# Nanobody variants against a Microbacteriaceae nucleotide pyrophosphohydrolase

The target was a nucleotide pyrophosphohydrolase from Microbacteriaceae: MTQDFATLNAHAMEVAAAYDDLSTKRIGRPWTNQEVALGFVGDVGDLAKIVMTLEGTRRIDGIGLEQLEHELCDAIWSCLVLADRFGIDIDEAFPRQMQDLVRHVSDLRADEASTDSATPAG

The starting binder was a nanobody of 119 residues: EVQLVESGGGLVQPGGSLTLSCAASGFTVGIHLHAWYRQAPGKKRELVAGITSVGVTLYMDSVKGRFTISRDNAKNSVYLQMNSLRAEDTAVYYCATRRKEGPIYVYVWGQGTLVTVSS

Predicted structure:
């Protein structure tokens, strides 16, 4: 069954709450926004290394499509958590942004088509 | 077994410098996110500085320009260079590594090293 974005976001927040419970037991508090952001930058770095390894045909033990899947999901999760932490309604904002970009790209493609078919001045 | 051991703490006068070291065993430093945290008496543990596997660094505002996090892959170690120390820097400093095991973040912590900034 395909889940809508809002449902997937709610599941991501359940995971975030679980991590906050673990952090509270370990250090007496949930992660701060700065810690979430640092984790996100870490996830992006790990993802980049995995992509370079897969594209370069070099092997590192434990590196494959499964690890890429995990790092992609971690990066997406971090973005959802940051949006929630700052009060951004991401399940509304992301579709809206994508619709705006589709319209913008459509305009650019139409302009390119018109330029390509334009008759040179004289 | 994954283990972190901090060293380099001690008593220092205001304006002084210290270098904290964090020696790692059981894993490779260069492929993980590392951070220094500190905990002052009566306060919760707070992030001081972090360094990613690709060398991007982050600092809390109060230490920016005074502290430098670095790593040495050959020595499998992470460092915190602390300059222009102030009384409010007094705390137990902890080295931490965030490891990924499937979908779960697992943090490894050292036991801490005390830094006291006092006349």
């Amino acid at each position: 069954m395909t889940q809508d974005f809002a449902t997937l976001n709610a599941h991501a927040m359940e995971v975030a709450a679980a991590y906050d419970d673990l952090s509270t037991k370990r250090i007496g508090r949930p992660w701060t926004n700065q810690e979430v952001a640092l984790g996100f930058v870490g996830d992006v770095g790990d993802l980049a290394k995995i992509v370079m390894t897969l594209e370069g045909t070099r092997r590192i033990d434990g590196i494959g499509l499964e690890q890429l899947e995990h790092e992609l999901c971690d990066a997406i999760w971090s973005c959802l958590v940051l949006a929630d932490r700052f009060g951004i309604d991401i399940d509304e904002a992301f579709p809206r942004q994508m619709q705006d970009l589709v319209r913008h790209v459509s305009d650019l493609r139409a302009d390119e088509a018109s330029t390509d078919s334009a008759t040179p001045a004289g | 077994e994954v283990q972190l051991v901090e060293s380099g703490g001690g008593l220092v006068q205001p304006g002084g410098s210290l270098t904290l070291s964090c020696a790692a065993s059981g894993f490779t430093v260069g492929i993980h996110l590392h951070a220094w945290y500190r905990q002052a008496p009566g306060k919760k543990r707070e992030l001081v500085a972090g360094i990613t596997s690709v060398g991007v660094t982050l600092y809390m505002d109060s230490v920016k320009g005074r502290f430098t996090i670095s790593r040495d892959n050959a020595k499998n170690s992470v460092y915190l260079q602390m300059n222009s120390l102030r009384a409010e820097d007094t705390a137990v400093y902890y080295c931490a590594t965030r490891r990924k095991e499937g979908p779960i973040y697992v943090y490894v912590w050292g036991q801490g090293t005390l830094v006291t900034v006092s006349s």

The site was mostly helical. Along one target helix lay a nonpolar strip of L38, G39, V41, G42 and G45, followed by K49. The target's D43, D46, E71 and D74 formed an acidic cluster, and its Y19 and W31 offered aromatic surfaces. The nanobody used all three binding loops, or CDRs, and part of its framework.

Numbering runs sequentially along each chain, without an antibody scheme. Each round began from the baseline, the best design so far. All structures and binding outcomes here were computed, not measured.

1. We begin with S53R in CDR2, where the serine hydrogen-bonded to target D46 and, through its backbone, to target K49. When arginine went in, predicted affinity fell sharply, and the starting design stayed. The variant could not be placed reliably on the target. Arginine's charge might have suited D46, but it was probably too bulky here.

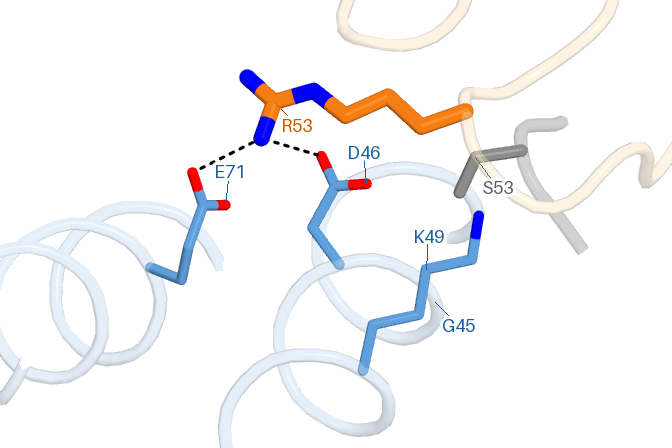
S53R beside target G45, D46, K49 and E71, with the old side chain gray, the new one orange and target residues blue. The close-ups each come from a single predicted structure, whose polar contacts are dashed; a bond that most other predictions lack is treated as absent in the text.

2. Next came Y107F in CDR3, where the tyrosine lay against target W31 and made a backbone hydrogen bond to target R26. The prediction was a steep decline from the baseline, so tyrosine was kept. No dependable structure of the complex emerged. Phenylalanine lacks only the hydroxyl, and the contacts did not explain such a loss.

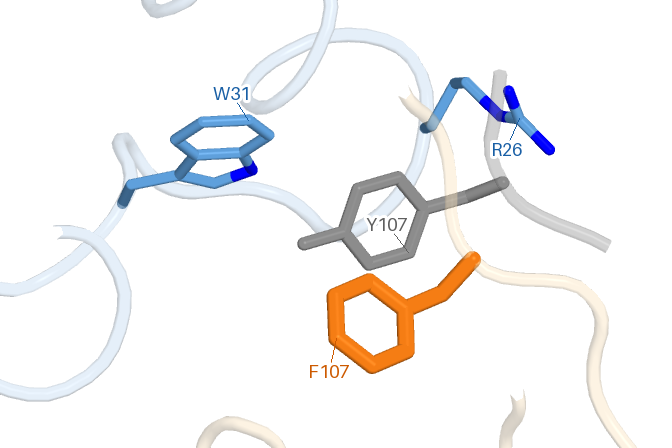
Y107F with target R26 and W31.

3. Y105K replaced another CDR3 tyrosine, which rested on target Y19 and W31 and hydrogen-bonded to target D43 and, through its backbone, to Y19. The predicted effect on binding was favorable, and this variant became the baseline. The lysine only grazed target D43 and D74, while binder S53 lost its backbone bond to target K49. Close contacts did not explain the gain, though a positive charge near the acidic cluster may have helped.

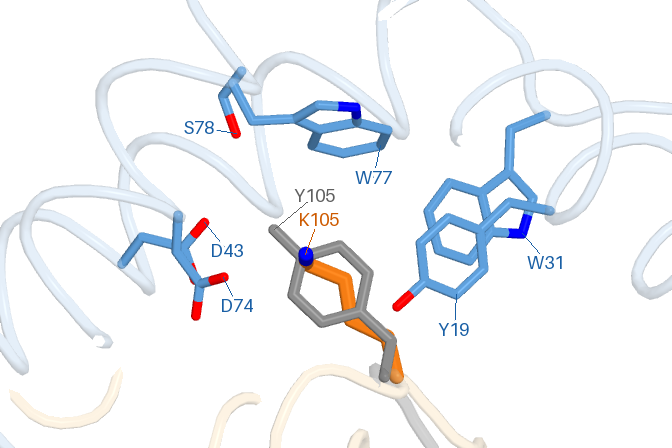
Y105K among target Y19, W31, D43, D74 and W77.

4. This round combined L33W, S53E and P103L. The binder's L33 touched target L38, its S53 hydrogen-bonded to target D46, and its P103 sat against target H70. The expected effect was much weaker binding, and none was kept. The binder's placement became uncertain. A glutamate facing D46 or an oversized tryptophan could have been responsible, but their effects could not be separated.

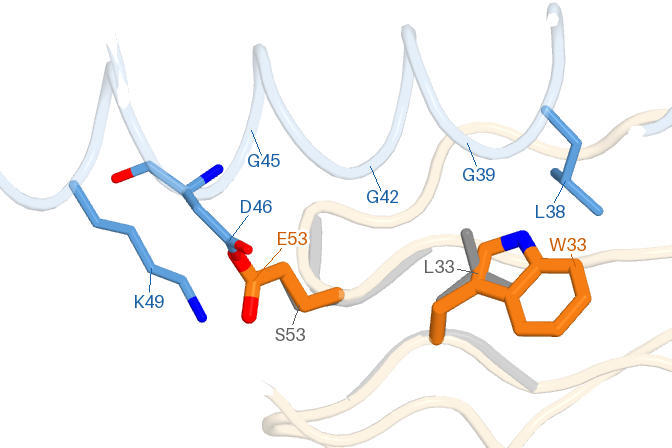
L33W and S53E laid onto the earlier design's pose, near target L38, G42, D46 and K49.

5. R98A shortened a CDR3 arginine that formed a salt bridge with target D43 and a hydrogen bond to the backbone of target G39. Basically, it pushed predicted binding far downward, and the baseline stood. No convincing bound arrangement remained, presumably because alanine could supply neither interaction.

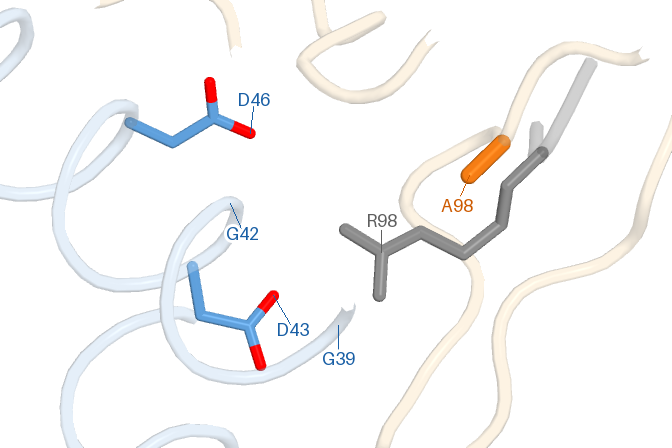
R98A with target G39, G42, D43 and D46.

6. K105P exchanged the new CDR3 lysine, still only brushing target D43 and D74, for proline. Predicted affinity afterward stood below the baseline's, so lysine remained. The proline and binder I104 both settled against target Y19, and binder S53 regained its backbone bond to target K49. Those contacts apparently did not make up for removing the charge or constraining the loop.

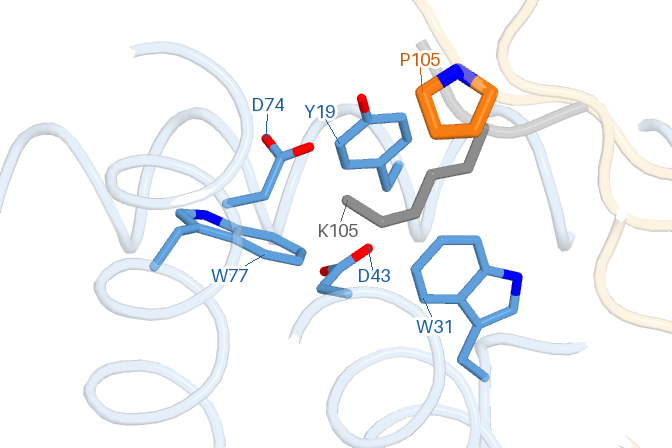
K105P among target Y19, W31, D43, D74 and W77.

7. R98H returned to the binder arginine that held target G39 and D43. With histidine in its place, computed affinity dropped steeply, and the substitution was set aside. The complex could not be modelled with confidence. Histidine can form hydrogen bonds, but it is shorter and mostly neutral, so it probably lacked both reach and charge.

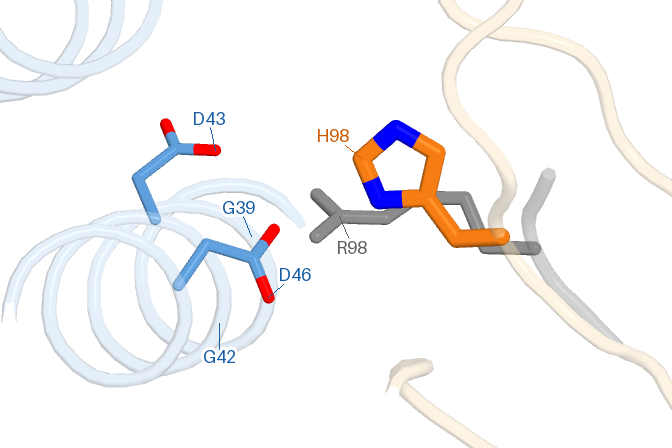
R98H with target G39, G42, D43 and D46.

8. K100R changed a CDR3 lysine that, in this baseline, formed salt bridges with target D43, D46 and E71. The prediction showed an improvement, giving a new baseline. The arginine paired with target E71 and D74, while binder K105 gained a bridge to target D46. In the framework, K44 gained contact with target G28, and M60 replaced L47 against target Q34. The benefit may have come from sharing out the target's acids more effectively.

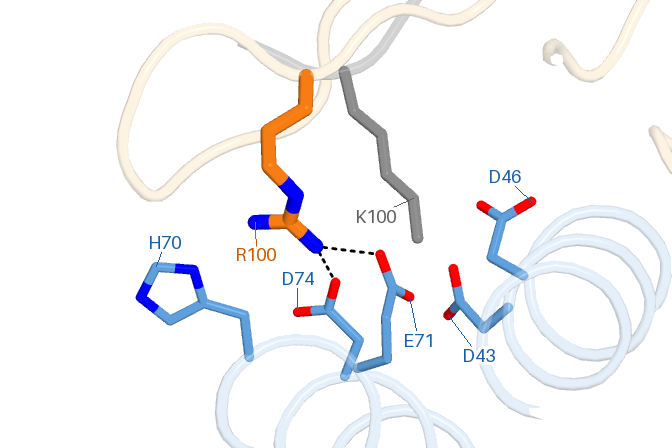
K100R facing target D43, D46, H70, E71 and D74.

9. I31D, R100K and P103G then came together. In CDR1, I31 skimmed target D46 and K49; in CDR3, R100 bridged target E71 and D74, and P103 had no lasting partner. The computed effect was favorable, and all three were carried forward. Binder D31 lightly touched target K49, G103 brushed target Y19, and the restored K100 bridged target D43, E71 and D74. Binder K105 gave up bridges to target D43, D46 and E71 and came to rest on Y19, while binder L47 and L58 gained contact with target Q34 and V41, respectively. Glycine may have let the loop settle differently, but no single substitution could be credited.

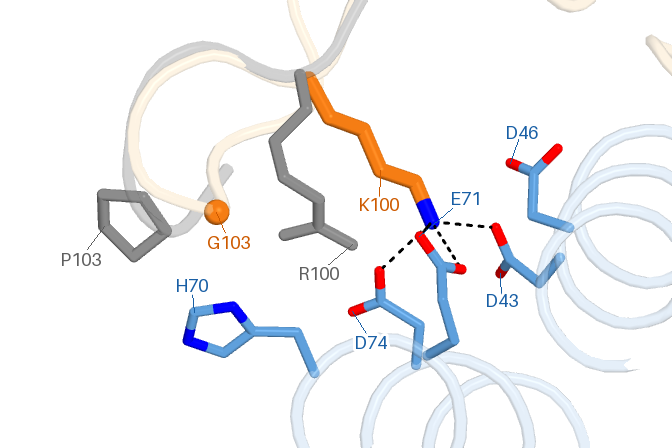
R100K and P103G with target D43, D46, H70, E71 and D74.

10. G30L added a side chain in CDR1, where glycine had only glancing contact with target K49. Binding was expected to be neither appreciably stronger nor weaker, and the baseline was retained. Leucine scarcely reached K49 either, suggesting a peripheral position. Salt bridges appeared from binder D31 to target K49 and from binder K100 to target D46, without evident benefit.

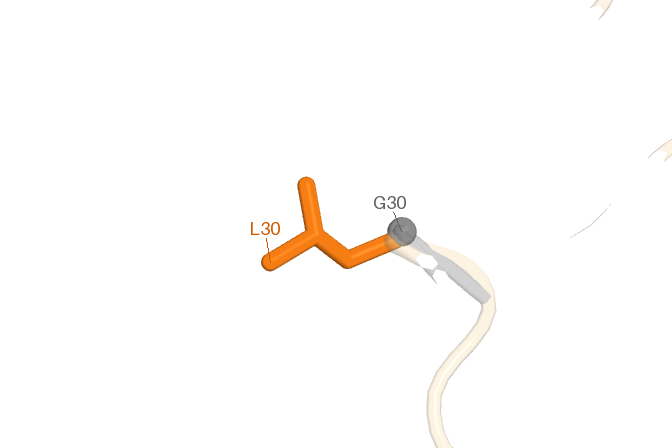
G30L, with no target residue close enough to be drawn.

11. V54D altered a CDR2 valine that lay against target G45 and K49. This drove predicted binding a long way down, so valine stayed. Aspartate touched the same residues but formed no salt bridge with K49. The likely cost was partly burying a charge on a nonpolar surface, close to the target's negative D46.

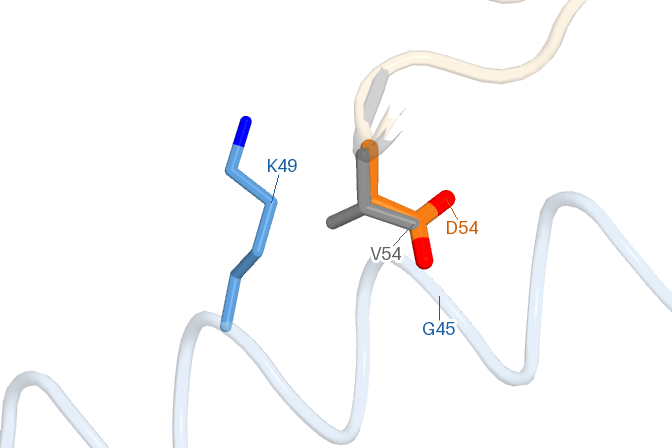
V54D against target G45 and K49.

12. V56I slightly enlarged the CDR2 side chain resting on target V41. Modelled affinity stood about level with the baseline's, and the substitution was not adopted. Isoleucine kept the same contact, so the extra carbon seemed to fit without adding anything.

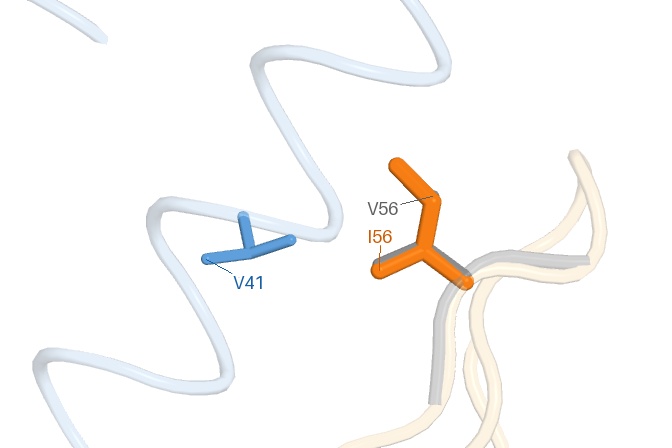
V56I beside target V41.

13. R98K, K100R and Y107F made three conservative substitutions in CDR3. Beforehand, R98 held target G39 and D43, K100 bridged target D43, E71 and D74, and Y107 leaned on target W31. When all three went in, predicted affinity fell, and the baseline remained. Binder K98 only grazed its partners, R100 lacked the D43 bridge, and F107 made no stable contact. Binder L47 also left target Q34, although binder D31 and K105 gained bridges to target K49 and D43, respectively. Looser anchoring at positions 98 and 107 was a plausible cause, but the round isolated neither.

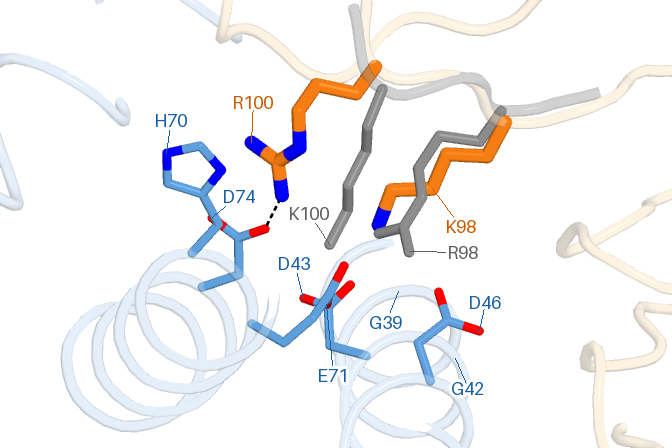
K100R and R98K with target G39, D43, D46, E71 and D74.

14. K105P was tried again in a changed setting. The binder's lysine now lay against target Y19 and W31, hydrogen-bonded through its backbone to Y19, and bridged target D74. The prediction was a decline from the baseline, and lysine was kept. Proline retained only the packing against Y19. As in round 6, losing the charge or restricting the backbone could have accounted for this.

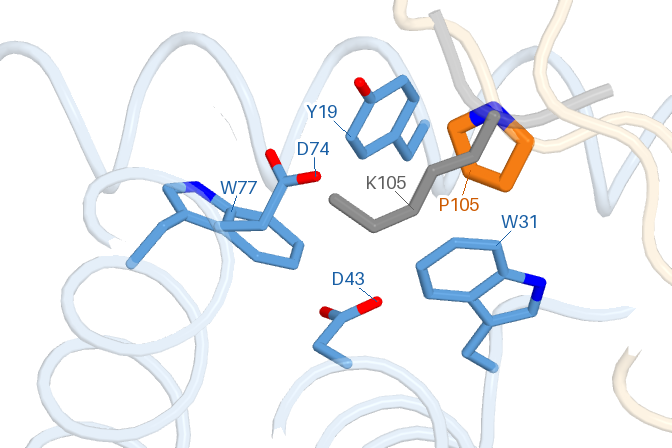
K105P in the later baseline, among target Y19, W31, D43 and D74.

15. This round joined G50D in CDR2 with R98S and G103Y in CDR3. G50 just reached target L38, R98 held target G39 and D43, and G103 skimmed target Y19. The predicted effect was strongly unfavorable, and nothing was carried forward. No trustworthy binding geometry was found. Losing R98 fitted rounds 5 and 7, though the other substitutions may also have contributed.

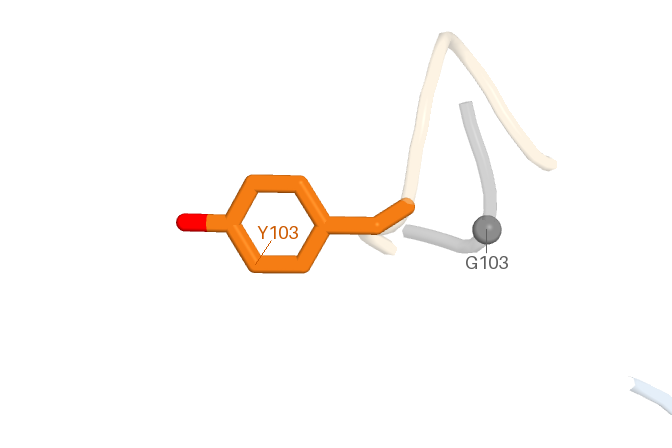
G103Y laid onto the earlier design's pose, with no target residue near enough to be drawn.

The best design overall came from round 9 and was predicted to bind far better than the start, from which it differed by I31D, P103G and Y105K. Its sequence was: EVQLVESGGGLVQPGGSLTLSCAASGFTVGDHLHAWYRQAPGKKRELVAGITSVGVTLYMDSVKGRFTISRDNAKNSVYLQMNSLRAEDTAVYYCATRRKEGGIKVYVWGQGTLVTVSS

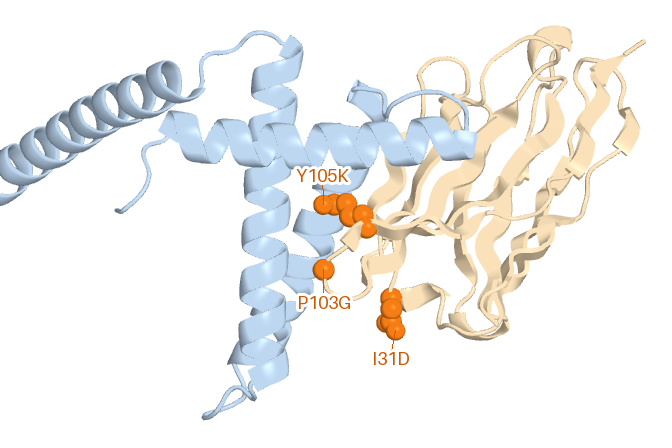
The whole final complex, with the target pale blue, the binder pale orange and side chains that differ from the start as orange spheres.

So what did this target want from a binder? The predictions favored positive CDR3 side chains facing its acidic cluster. Position 98 called for arginine, reaching both target D43 and the G39 backbone. Position 100 accommodated lysine or arginine, and at 105 lysine was preferred to tyrosine or proline. Tyrosine was favored at 107, against target W31.

Along the helix, the predictions favored a small hydrogen-bonding serine at binder position 53 and compact nonpolar side chains at 54 and 56, supported by L33, T52 and L58. Framework residues Y37, K44, R45, L47, M60 and W109 completed the modelled interface, though none was varied. The things to avoid were replacing binder R98, removing the Y107 hydroxyl, and placing a long charged residue at 53, an acid at 54 or proline at 105.